Engineer: The target is a hemerythrin family protein from Sulfuritalea sp.: MALIQWGVDCYTGLPEVDRQHEELYALVNRLDGAKADRGAMLERVLDDLGDYVRDHFALEEKLMLDAGVDAAHQDEHLAAHAVFIERLGEFRRHSVAGSEAAADEVLAFLTGWLKQHIQWTDRKMAMEIHTRMGTEAPHNMFAHF

The starting antibody Fv is: VH: EVQLVESGGGLIQPGGSLRLSCAASGLTFDDSIMSWVRQAPGKGLEWVSVIKDPEGIYYADSVKGRFTISRDNSKNTLYLQMNSLRAEDTAVYYCARMDSSDQSWGQGTLVTVSS VL: DIQMTQSPSSLSASVGDRVTITCQASQDILGFLNWYQQKPGKAPKLLIYDATSLQTGVPSRFSGSGSGTDFTFTISSLQPEDIATYYCQQYYSDLLTFGQGTRLEIK

Analyst: All structures and outcomes here are predicted rather than measured, and real binding may differ.

Engineer: Numbering runs sequentially along each chain, with H: for heavy, L: for light and no prefix for the target. How does H:D31L + L:Y92F fare?

Analyst: It is predicted to be deleterious. H:Asp31, in CDR-H1, forms a salt bridge with the target's Lys115, while L:Tyr92, in CDR-L3, hydrogen-bonds to Glu128. Leucine lacks the charge and phenylalanine the hydroxyl, so either loss may matter, but the variant has no reliable pose to inspect.

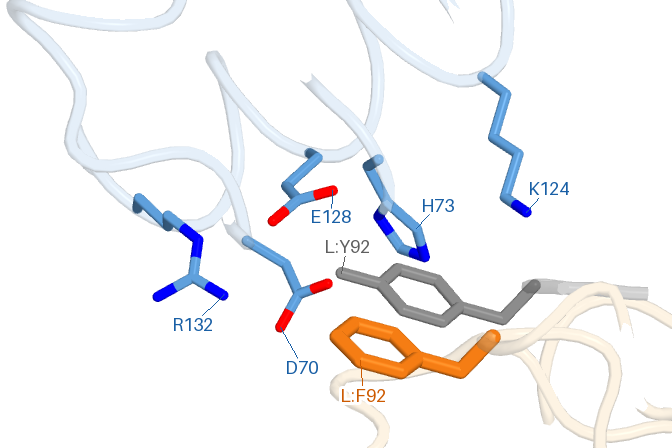
L:Y92F near Asp70, Lys124 and Glu128, with the old side chain gray, the new one orange and target residues blue. These views use one predicted model apiece and draw its polar contacts as dashes; the text goes by what most predictions agree on, which may be fewer bonds.

Engineer: What about H:D31T + L:Y92D?

Analyst: The calculation strongly disfavors it and settles on no clear pose. Threonine cannot keep the Lys115 salt bridge. Aspartate replaces a ring lying against Asp70 and Glu128 with a charge that both would probably repel.

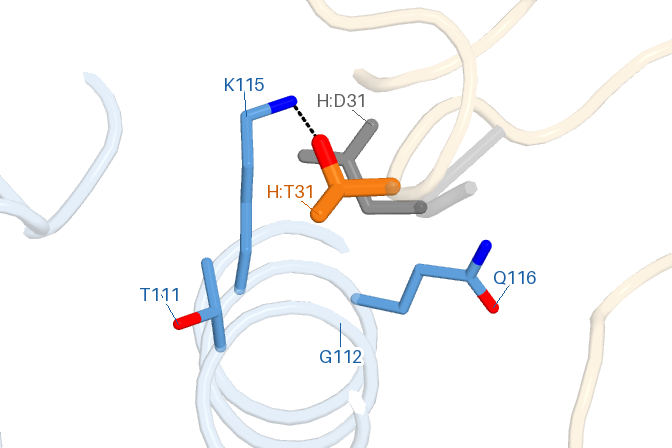
H:D31T beside Gly112, Lys115 and Gln116.

Engineer: And L:S93G + L:D94R, further along CDR-L3?

Analyst: That design is much less likely to bind, by the model. L:Ser93 only grazes the target, but L:Asp94 pairs with Lys124. Arginine could repel that lysine, and glycine could loosen the loop. Without a dependable new pose, both remain inferences.

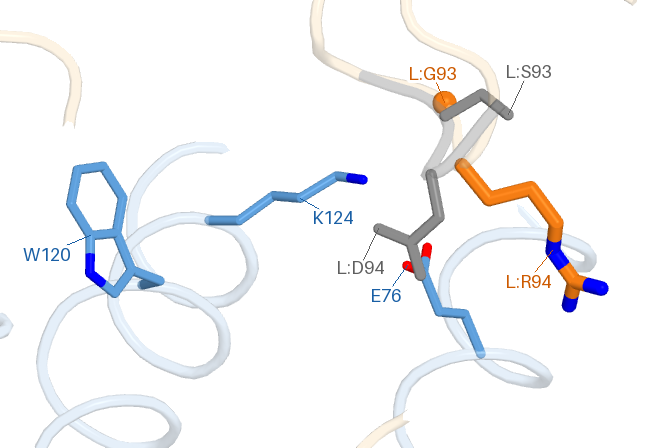
L:S93G + L:D94R with Glu76, Trp120 and Lys124.

Engineer: What happens with L:F32Y + L:Y92R?

Analyst: It is predicted to be strongly deleterious, and its placement is uncertain. L:Phe32, in CDR-L1, rests against Lys124 and Met127, where an added hydroxyl may fit poorly. Arginine might seem suited to the acids around L:Tyr92, but it gives up the ring's packing surface.

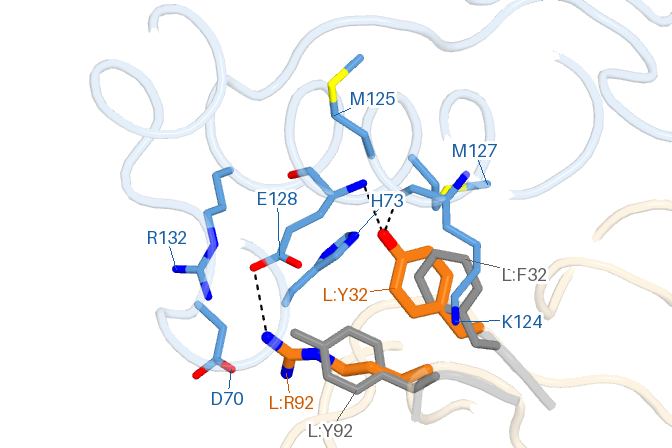
L:F32Y + L:Y92R among Asp70, Lys124, Met127 and Glu128.

Engineer: How about H:D99A + H:S100F in CDR-H3?

Analyst: The calculation favors it, and it becomes the incumbent. Both old residues merely brush Trp120, as does the new alanine. H:Phe100, however, lies against Gln119, Trp120, Arg123 and Lys124. A ring can cover tryptophan and the carbon stems of long polar side chains, which probably helps, though removing the aspartate may contribute too. Elsewhere, H:Pro54 gains contact with Val83 and L:Asp94 loses its hydrogen bond to Glu76.

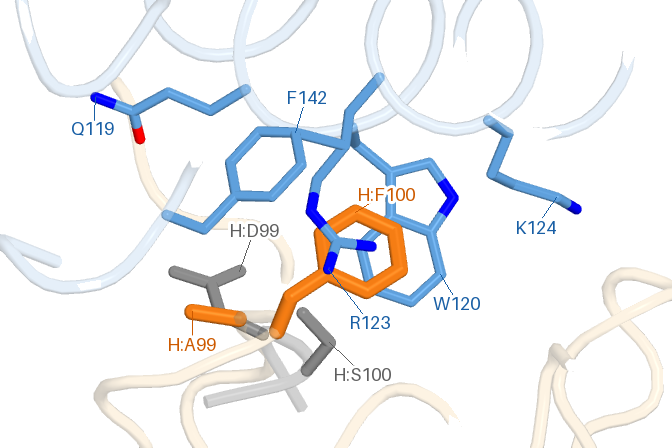
H:D99A + H:S100F beside Gln119, Trp120, Arg123 and Lys124.

Engineer: On that design, what does L:L30R + L:D50W do?

Analyst: It makes binding less likely, by the model. In CDR-L1, L:Leu30 packs against Glu128 and Thr131; arginine instead bridges to Asp70 but sits near the like charge of Arg132. In CDR-L2, tryptophan keeps L:Asp50's contact with Met127 but forfeits its salt bridge to Arg123. The new ion pair apparently does not repay these costs.

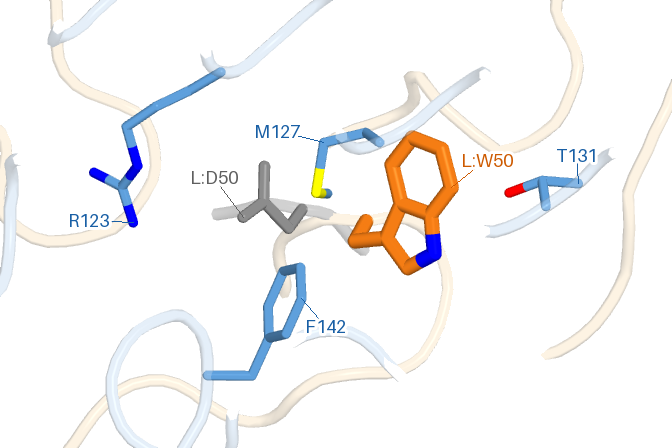
L:D50W with Arg123, Met127, Thr131 and Phe142.

Engineer: And L:Y92T + L:L96F, both in CDR-L3?

Analyst: This trial is disfavored by the calculation. L:Phe96 reaches Trp120, whereas leucine has no consistent contact. Threonine keeps the backbone hydrogen bond to Lys124 but loses tyrosine's contacts with His73, and H:Phe100 comes off Lys124. Those losses may outweigh the added ring.

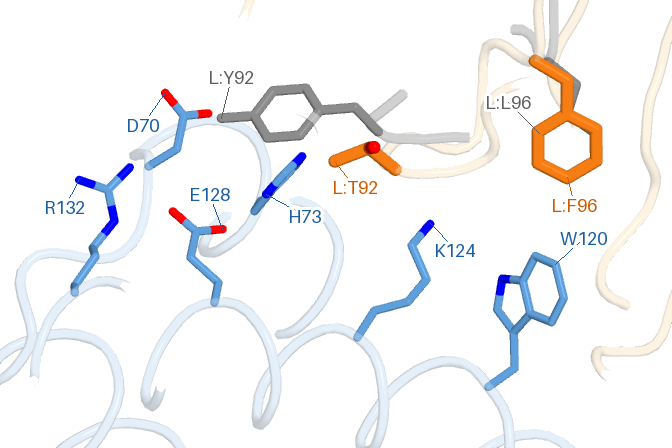
L:Y92T + L:L96F near His73, Trp120 and Lys124.

Engineer: What about H:E55S + L:Y91N?

Analyst: A large deleterious effect is predicted, with no trustworthy pose. H:Glu55, in CDR-H2, touches Ala80 and hydrogen-bonds to His117 and Thr121, a span serine is probably too short for. In CDR-L3, asparagine also removes the ring of L:Tyr91, which rests against Trp120.

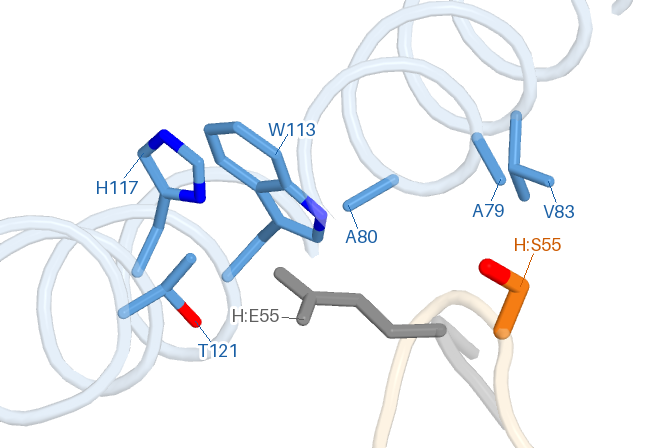
H:E55S with Ala80, His117 and Thr121.

Engineer: How does H:A99G + L:Y92E compare?

Analyst: By the model, it is far less likely to bind, and no clear arrangement emerges. H:Ala99 has little contact to lose, so glycine may act through loop flexibility. Glutamate removes the ring beside His73 and would bring negative charge toward Asp70 and Glu128.

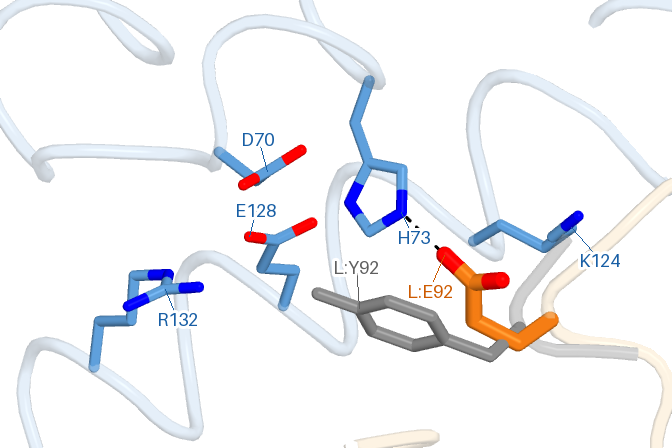
L:Y92E among Asp70, His73 and Glu128.

Engineer: And H:D53Y + H:F100Y?

Analyst: The calculation disfavors the pair. In CDR-H2, H:Tyr53 keeps aspartate's backbone hydrogen bond to Gln116 and adds no contact. H:Tyr100 hydrogen-bonds to the Trp120 backbone and still meets Trp120 and Arg123, but no longer Gln119 or Lys124. H:Glu55 also loses its bond to His117. The new hydrogen bond seems poor compensation.

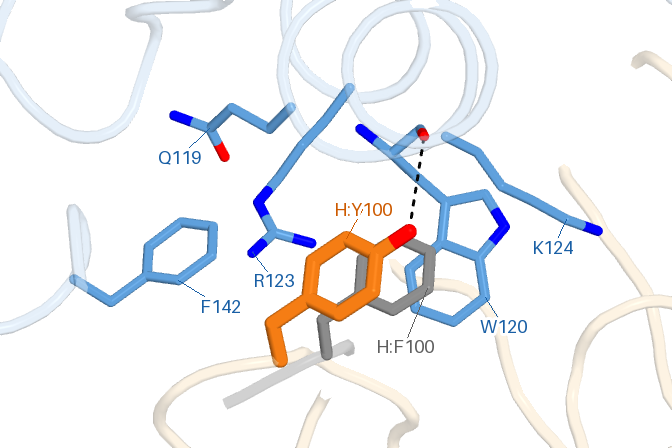
H:F100Y beside Gln119, Trp120, Arg123 and Lys124.

Engineer: What comes of H:P54S + H:F100G?

Analyst: It is predicted to be highly deleterious. H:Pro54, in CDR-H2, occupies a hydrophobic patch of Val83, Phe109 and Trp113, an unlikely home for serine. Glycine strips away the ring covering Trp120 and its neighbors. Both loops may also slacken, although the variant cannot be placed with confidence.

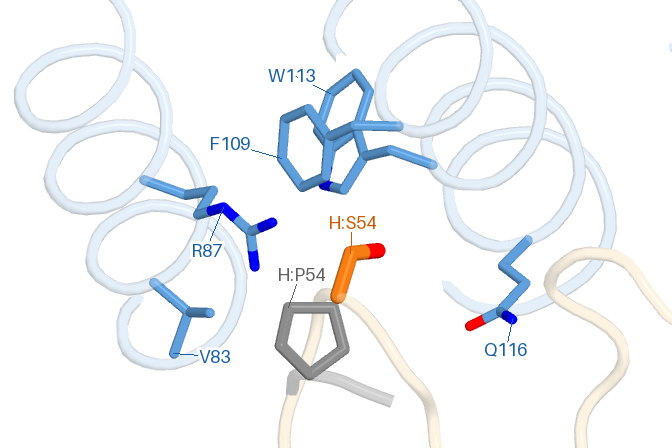
H:P54S with Val83, Phe109 and Trp113.

Engineer: What about L:S93N + L:D94N?

Analyst: Binding becomes less likely, by the model. L:Asn93 stays marginal, like the serine. Neutralizing L:Asp94 removes a like charge near Glu76 but also the Lys124 salt bridge, which may be worth more. L:Tyr92 additionally loses His73, and H:Phe100 loses Lys124.

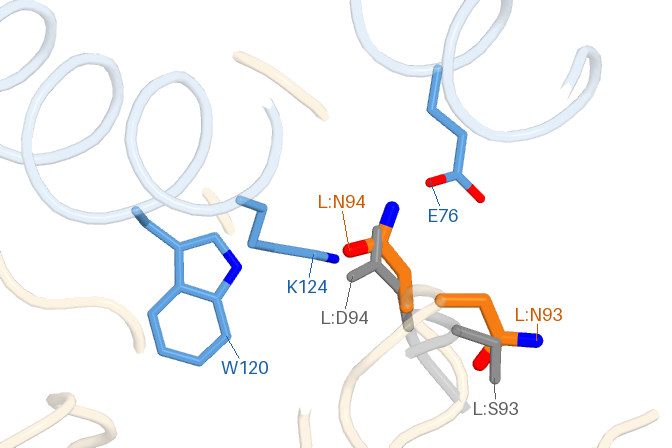
L:S93N + L:D94N near Glu76, Trp120 and Lys124.

Engineer: And H:D31V + H:S32G in CDR-H1?

Analyst: This change is predicted to be beneficial and joins the incumbent. The pose shifts: H:Val31 packs against Lys115 and Gln119, while neighboring H:Asp30 takes over the Lys115 salt bridge. The H:Gly32 backbone hydrogen-bonds to Gln116, which serine only skims in the previous incumbent. H:Met98 gains Trp120, though H:Ile33 and H:Asp53 let go of Gln116. Glycine may allow the loop to reseat, but neither change is tested alone.

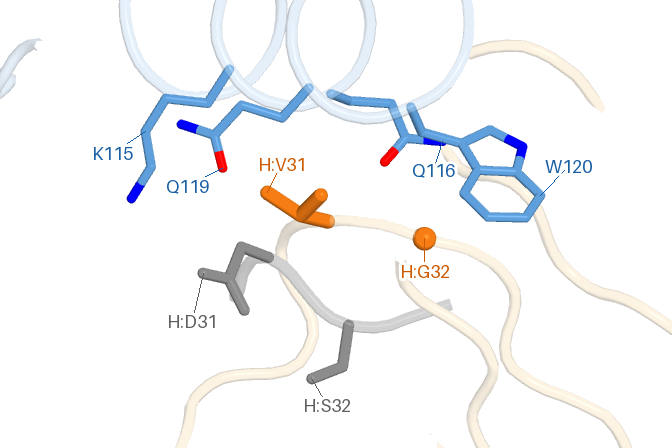
H:D31V + H:S32G with Lys115, Gln116 and Gln119, the old binder laid onto the new pose.

Engineer: From there, how does H:F100Y + L:L30I do?

Analyst: It is heavily disfavored by the calculation. H:Phe100 now nestles among Trp120, Arg123, Lys124, Met127, Met141 and Phe142, with a backbone hydrogen bond to Ala143. Tyrosine instead contacts Asp9 and His144, suggesting that the site accommodates its hydroxyl poorly. L:Ile30 keeps leucine's contacts with Glu128 and Thr131 while trading Arg132 for Met127.

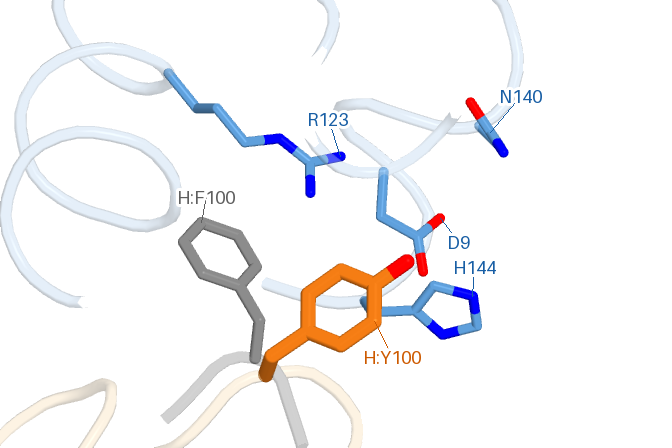
H:F100Y with Asp9, Arg123 and His144, the old binder laid onto the new pose.

Engineer: What about H:M98Y + H:S101T in CDR-H3?

Analyst: The model makes it much less likely to bind. H:Met98 touches Trp120, whereas tyrosine meets Phe145. H:Thr101, like the serine, hardly engages the target. H:Phe100 loses Lys124 and picks up Asp9 and His144, so the added bulk may disturb how the loop sits against the helix.

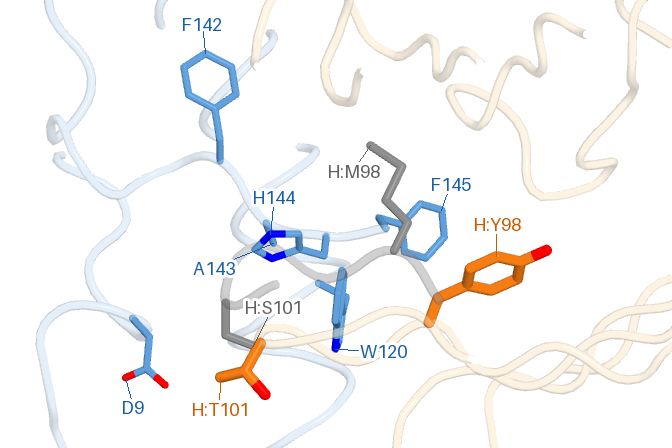
H:M98Y + H:S101T near Trp120, His144 and Phe145.

Engineer: Which design comes out best overall?

Analyst: The one carrying H:D31V + H:S32G + H:D99A + H:S100F, with its light chain unchanged. The calculation strongly favors it over the start, with moderate confidence in the interface. Its sequence is: VH: EVQLVESGGGLIQPGGSLRLSCAASGLTFDVGIMSWVRQAPGKGLEWVSVIKDPEGIYYADSVKGRFTISRDNSKNTLYLQMNSLRAEDTAVYYCARMAFSDQSWGQGTLVTVSS VL: DIQMTQSPSSLSASVGDRVTITCQASQDILGFLNWYQQKPGKAPKLLIYDATSLQTGVPSRFSGSGSGTDFTFTISSLQPEDIATYYCQQYYSDLLTFGQGTRLEIK

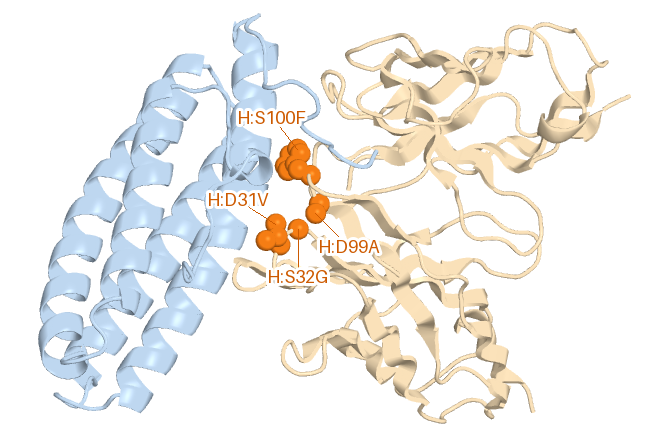
The whole final complex, with the target pale blue, the binder pale orange and side chains that differ from the start as orange spheres.

Engineer: What does this target want from a binder?

Analyst: The predictions favor nonpolar cover around Trp120, from H:Phe100, H:Met98 and H:Ile33, with H:Pro54 against Trp113. Acidic side chains supply the polar anchors: H:Asp30 to Lys115, H:Glu55 to His117 and Thr121, and L:Asp94 to Lys124. Compact H:Val31 and H:Gly32 suit the surface around Gln116. Light-chain rings extend the interface, with L:Phe32 on Met127, L:Tyr49 on Phe142 and Phe145, and L:Tyr92 against His73 while hydrogen-bonding to Asp70 and Arg132.

They disfavor designs that replace L:Tyr92, remove the acid at H:Glu55 or L:Asp94, swap H:Phe100 for glycine or tyrosine, or put tyrosine at H:Met98. Because every trial pairs two changes, each single-position preference remains an inference.